The starting design is a 116-residue nanobody modelled against an ASCH domain-containing protein from Thermoactinomycetaceae. Its three binding loops, the CDRs, gather around a helical stretch near the target's C-terminus.

Target sequence: MKQSTRFDEKEYILISLKPQFYELIMAGKKKHEFRNRFPNKKINAFIYVTKPIGAIKALLELDEPIWEPKDLVGHEGVGVQEFIHGQKPGRMALPIKNIHPLKKEVDLTILKNEFNTSAPQSYIYLHKKPELLNYLLSLV

Starting design: EVKLVESGGGLVQPGGSLRLSCAASGSSIRAFIMGWYRQTPGKQRDLVADITVLGDTDYGDSVKGRFTISRDNTKNTVYLQMNSLKPEDTAVYYCYGRLVLGGEYWGQGTQVTVSS

Here is the predicted structure of the unmutated complex.
């Protein structure tokens, strides 16, 4: 009862991230994800880290998107100054509130063969893949 | 709809062995915490064993060292190997599955009787 309530009111997606940016997030040096197209709400994002890693490694809790450059003034991290000055890290900034490494990574072979899921080109809503979502949550 | 079906129960002498199987249908068990409970008349269901998605196991105190739970996700099946059976192991054994987002699922039960 208590565990199901913890997760069942949240939107979950799967997105791709290059290894270098993933490492910057894990090091605390990147505090916002920047995207041109993204849901305009709080989102829990499982991160597929692209090749050569090729695996889902973490869940990020993303806060509501920030659209206006002025609203990032005073914030720190990779991409922030570019966003403030209109220099294309993305049209919106997604604050990273929490980072949850998975107990075990989920590689592309498992995704394809057991969950009929490819690496996302943009983002995938995980409510459309309930078996995969439950599996990923069991690893948080 | 997820359905769990137990098999392998029966009558066995003290000191004997049985292997219970739980076949799942309607969904892959890969995302499930799976387990076995047992119940004697007039009592609550007691945990016998469970196994996480990563294969970590937990056992009831009275069965530790005698029972082994395992899962085979490719066969969508969970097993309970019961060795050194005692009369107090006599019970209806229920297969059990649980999801993070979702409910609990139970089989119909299989009778195990340990008797001379």

Numbering runs sequentially along each chain, with no antibody scheme. In the binder's CDR1, S27 hydrogen-bonds to target E131, R30 forms a salt bridge with target E114, and A31 rests against target N134 and Y135. In CDR2, V53 meets target Y135 and S138, while L54 reaches target K103, K104 and L139. CDR3 lays L99, V100 and L101 across a target patch that includes F7, N134 and L137.

All structures and binding effects here come from computation, not measurement. Each design is made from, and compared with, the best one so far, called the reference.

## Design 1: R98->Q

Problem: Identify the impact of R98->Q on predicted binding strength.

Solution: Predicted strength falls sharply, and the start remains the reference. Binder R98, in CDR3, has no stable contact with the target, yet with neutral glutamine there the nanobody cannot be placed reliably. The contacts don't explain this, though arginine may support the loop's shape.

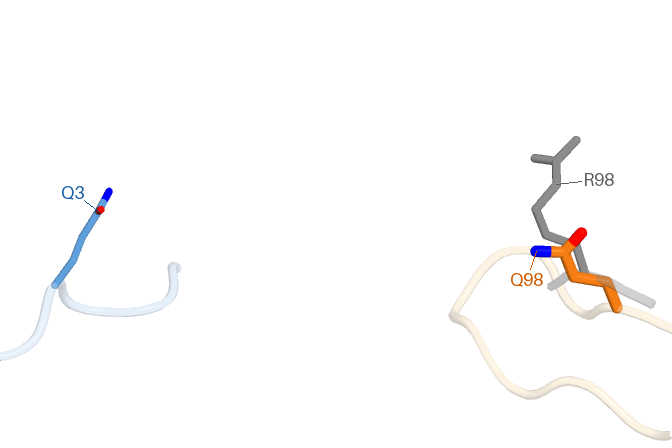
Binder R98->Q near target Q3, with the old side chain gray, the new one orange and the target blue. Throughout, dashed lines are the polar contacts of just the one model drawn; the text goes by what most predictions agree on, which may be fewer bonds.

## Design 2: L54->A

Problem: True or false: L54->A is predicted to strengthen binding.

Solution: False; predicted binding gets weaker, so leucine stays. In CDR2 it lies against target K103, K104 and L139, whereas the alanine design has no dependable pose. Lysine's long carbon stem can pair with a hydrophobic neighbor, and a lone methyl group probably covers too little of this surface.

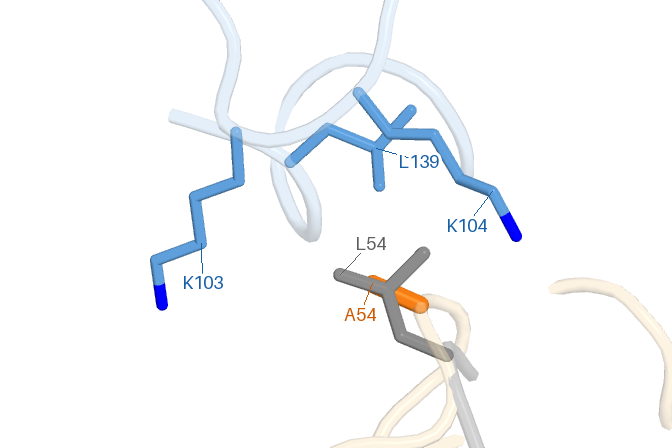
Binder L54->A with target K103, K104 and L139.

## Design 3: R30->T/L99->M

Problem: In short, what is the expected effect of R30->T/L99->M?

Solution: It is expected to diminish binding greatly, and is dropped. Binder R30 pairs with target E114 and leans on F115 and Y135, while binder L99 touches target N134. The new design finds no convincing placement. Threonine lacks arginine's charge and reach, a plausible cause, but the methionine may contribute too.

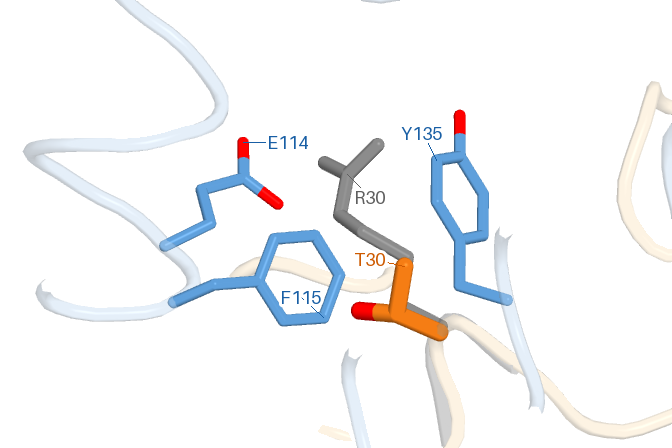
Binder R30->T, overlaid on the reference pose, with target E114, F115 and Y135.

## Design 4: V100->W

Problem: Tag the prediction for V100->W as better, worse or tie.

Solution: Worse, by a wide margin, so the reference holds. Binder V100 nestles among target F7, L137 and S138. Tryptophan is also hydrophobic, but leaves the binding geometry uncertain. Its rigid double ring may be hard to fit here.

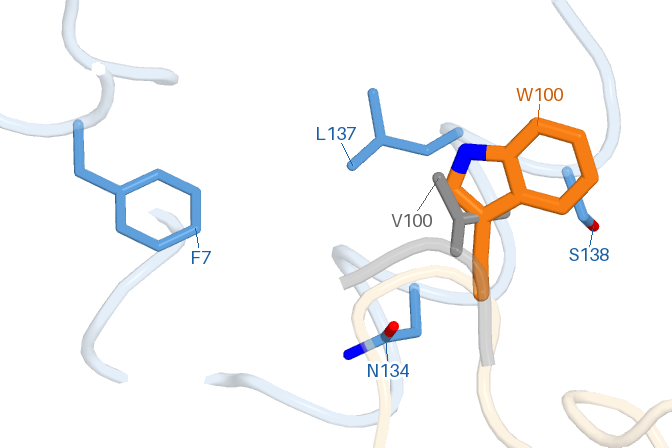
Binder V100->W with target F7, N134, L137 and S138.

## Design 5: S28->N/V100->Q

Problem: Does S28->N/V100->Q affect how the nanobody binds?

Solution: It seems to: predicted binding weakens greatly, and neither replacement is kept. Binder S28, in CDR1, only grazes target E131, while binder V100 covers a largely nonpolar patch. No trustworthy pose emerges afterward. Polar glutamine may be a poor partner for target F7 and L137, though its effect cannot be separated from the asparagine's.

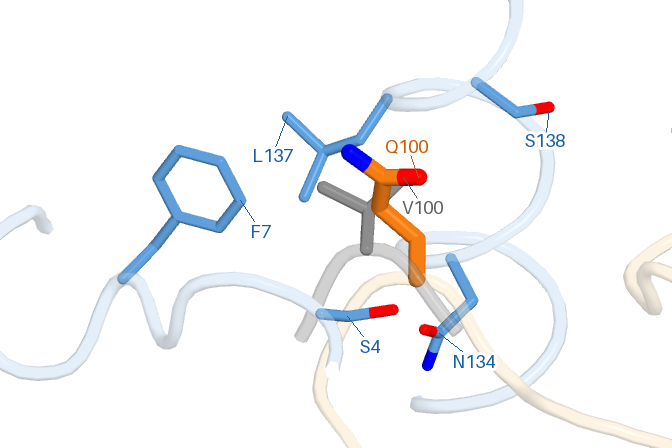
Binder V100->Q with target S4, F7, N134, L137 and S138.

## Design 6: V53->Q/L54->W

Problem: Identify the impact of V53->Q/L54->W on modelled binding strength.

Solution: Modelled strength decreases steeply, leaving the reference unchanged. The original CDR2 pair presents aliphatic side chains to target K103, K104, Y135, S138 and L139. With one made polar and the other bulky, the nanobody has no clear seat. Either replacement could spoil the fit.

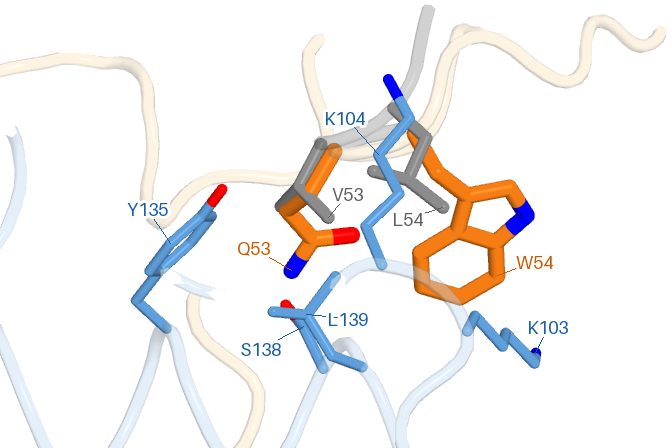
Binder V53->Q/L54->W with target K103, K104, Y135, S138 and L139.

## Design 7: L54->P/L99->F

Problem: True or false: L54->P/L99->F strengthens computed binding.

Solution: False; computed binding gets much weaker, and both leucines stay. They touch the target around K104 and N134, respectively, but their replacements cannot be located with confidence. Proline restricts the backbone and might distort CDR2, while phenylalanine might crowd CDR3.

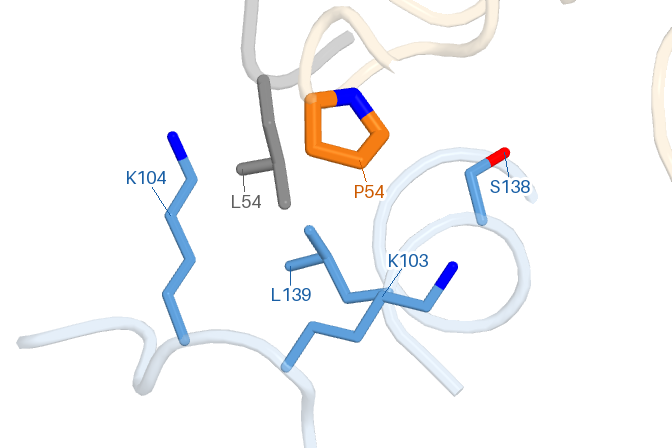
Binder L54->P with target K103, K104, S138 and L139.

## Design 8: R98->K/L101->E

Problem: Briefly, what should we expect from R98->K/L101->E?

Solution: It is expected to diminish binding severely, and is discarded. Binder L101 contacts target F7, D8, L133 and L137, and its backbone hydrogen-bonds to N134. The new pose is unreliable, but glutamate would bring negative charge to a greasy patch beside an aspartate. Lysine preserves the charge at binder position 98, yet design 1 warns against assuming that change is harmless.

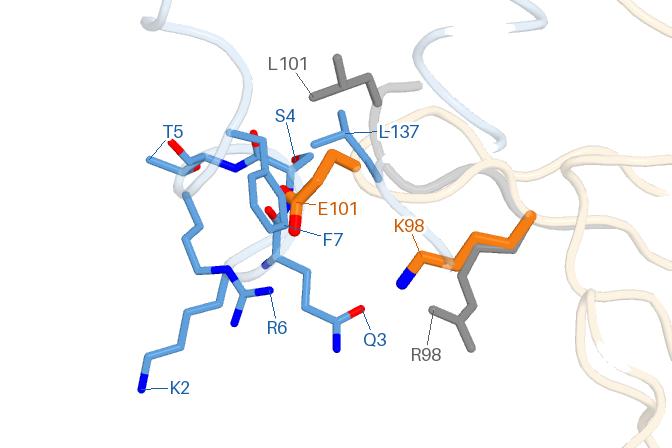
Binder R98->K/L101->E, overlaid on the reference pose, with target K2 through F7 and L137.

## Design 9: S28->R/V100->Y

Problem: Is S28->R/V100->Y predicted to be better, worse or tied?

Solution: Better, and it becomes the reference. Where binder S28 merely brushed target E131, R28 forms a salt bridge with target E114. Binder Y100 keeps contact with target L137 and S138, loses F7, and gains a hydrogen bond to N134 through its backbone.

Elsewhere, binder R30 trades target F115 for I110 and approaches the like-charged K104, while binder A31 and L101 lose touch with target N134 and L133, respectively. The added charge pair is an appealing explanation for the gain, but neither replacement is tested alone.

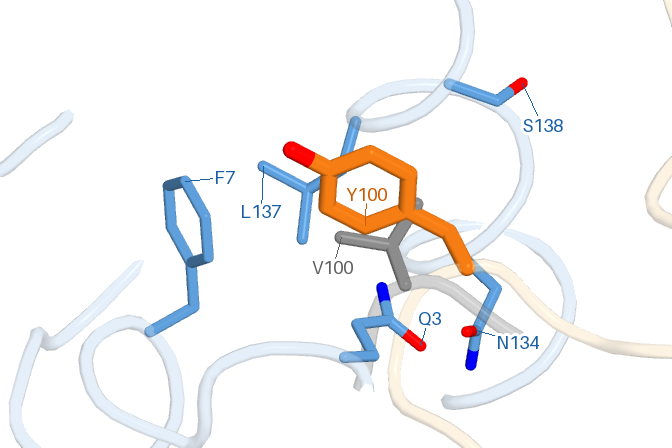
Binder V100->Y with target Q3, F7, N134, L137 and S138.

## Design 10: L101->I

Problem: Does L101->I make a difference to binding?

Solution: It seems to: predicted binding weakens, so design 9 remains the reference. Isoleucine keeps the contact with target F7 and the backbone hydrogen bond to N134, but loses leucine's packing against N134 and L137. The two are isomers, so shape probably matters here: isoleucine branches closer to the backbone.

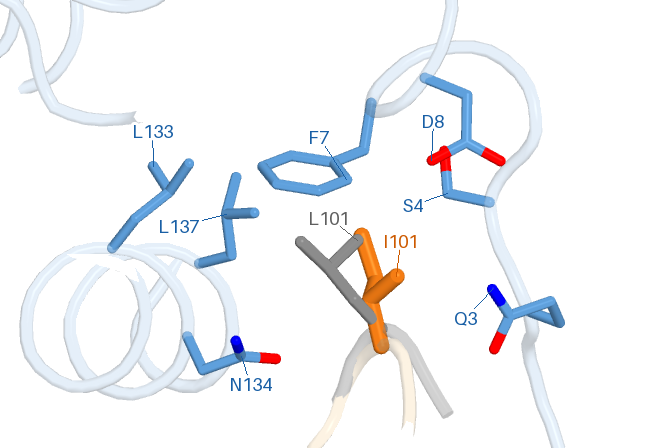
Binder L101->I with nearby target residues including F7, L133, N134 and L137.

## Design 11: R30->K

Problem: Identify the impact of R30->K on predicted binding strength.

Solution: Predicted strength decreases, and arginine stays. Lysine preserves the salt bridge to target E114 and touches F115, but gives up I110 and Y135. Binder R28 picks up a salt bridge to target E131, while binder L101 loses packing against target N134. Charge alone seems insufficient at position 30, where arginine's broad, flat tip may suit the target's tyrosine better.

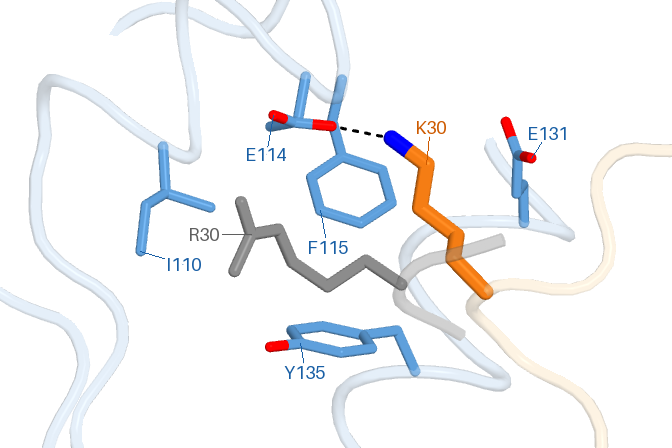
Binder R30->K with target I110, E114, F115, E131 and Y135.

## Design 12: L54->V/Y100->V

Problem: True or false: L54->V/Y100->V strengthens modelled binding.

Solution: True, modelled binding improves, and this is the new reference. Binder V54 retains only target K104 among leucine's partners. The restored V100 regains target F7 while keeping L137, S138 and the backbone hydrogen bond to N134, which evidently needs no tyrosine.

CDR1 adjusts too. Binder R28 now hydrogen-bonds to the backbone of target E114 and forms a salt bridge with E131. Binder R30 hydrogen-bonds to target Y135 and moves away from I110 and the positive K104. These shifts may help, but neither valine can take sole credit.

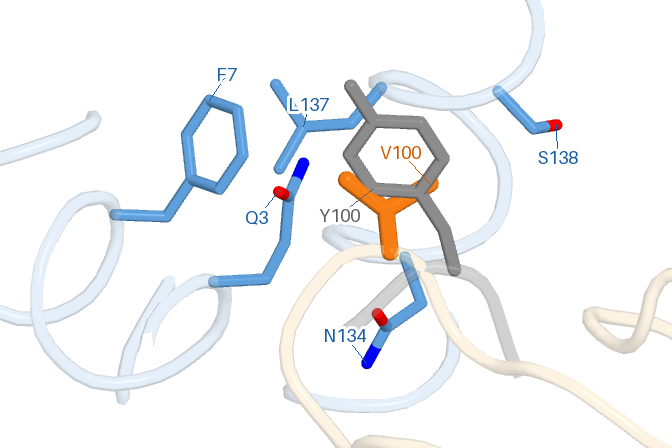
Binder Y100->V with target Q3, F7, N134, L137 and S138.

## Design 13: A31->R/V100->A

Problem: What is the expected effect of A31->R/V100->A?

Solution: It is expected to diminish binding greatly, so design 12 stands. Binder A31 sits close against target E131, N134 and Y135, and binder V100 against target F7, L137 and S138. The new design settles into no credible arrangement. Arginine may overfill the first site, alanine may underfill the second, or both.

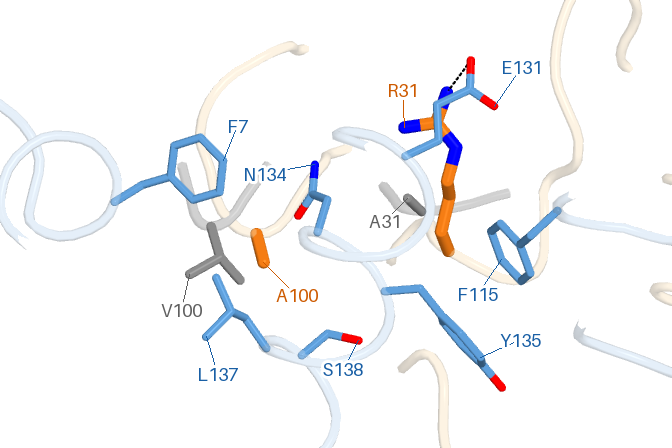
Binder A31->R/V100->A with target residues including F7, E131, N134, Y135 and L137.

## Design 14: R30->K

Problem: Tag the prediction for R30->K, now made on design 12, as better, worse or tie.

Solution: Worse, and arginine is again retained. Lysine still pairs with target E114 and meets F115, but both the hydrogen bond and the packing with Y135 disappear. Seeing Y135 lost in two backgrounds supports the idea that arginine supplies more than charge.

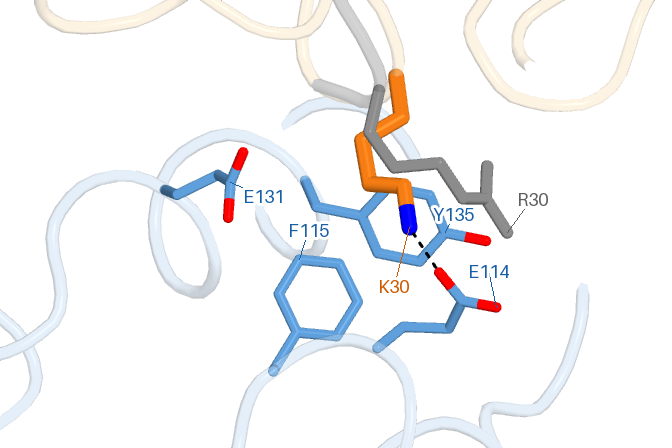
Binder R30->K with target E114, F115, E131 and Y135.

## Design 15: S27->E

Problem: Does S27->E affect how the nanobody binds?

Solution: It seems to: predicted binding improves, and the replacement is kept. In the reference, binder S27 no longer holds its initial hydrogen bond to target E131, and glutamate makes no lasting target contact from this CDR1 position either. The contacts leave the gain unexplained.

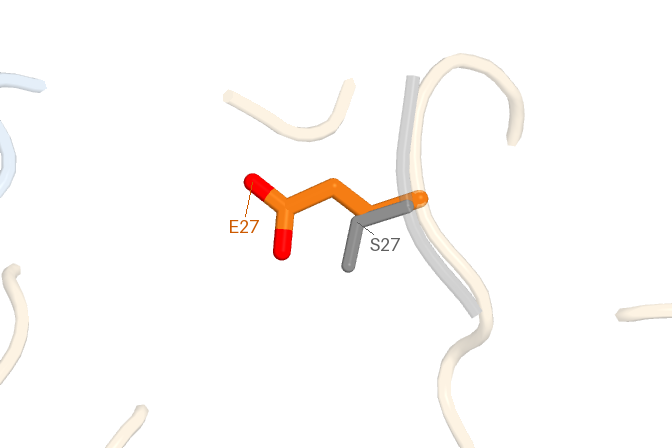
Binder S27->E, with no target residue close enough to draw.

## What this target wants

The best design overall is design 15, which carries S27->E/S28->R/L54->V. It is predicted to bind far better than the start, with moderate confidence in the modelled interface.

Final design: EVKLVESGGGLVQPGGSLRLSCAASGERIRAFIMGWYRQTPGKQRDLVADITVVGDTDYGDSVKGRFTISRDNTKNTVYLQMNSLKPEDTAVYYCYGRLVLGGEYWGQGTQVTVSS

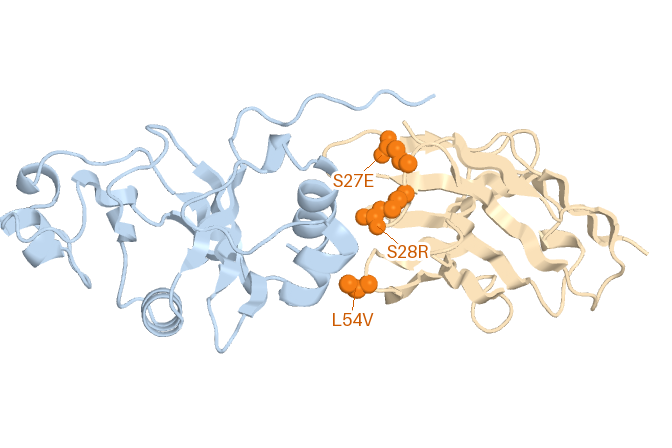
The final complex, with the target pale blue, the binder pale orange and the side chains that differ from the start as orange spheres.

The predictions favor a binder whose CDR1 offers arginines at 28 and 30 to target E131 and E114, with R30 also lying against target Y135. The evidence is firmer for R30, since R28 is never tested alone. They also favor binder E27 and R98, although neither has a stable target contact.

The rest of the favored interface is compact and hydrophobic: alanine at binder position 31, valines at 53, 54 and 100, and leucines at 99 and 101. Positions 100 and 101 together cover target F7 and L137 while their backbones hydrogen-bond to target N134.

On their own, lysine at binder position 30, alanine at 54, glutamine at 98, tryptophan at 100 and isoleucine at 101 are all disfavored. The paired replacements suggest, less firmly, avoiding bulk at 31, proline or tryptophan at 54, and glutamine or glutamate where the binder meets the target's nonpolar surface.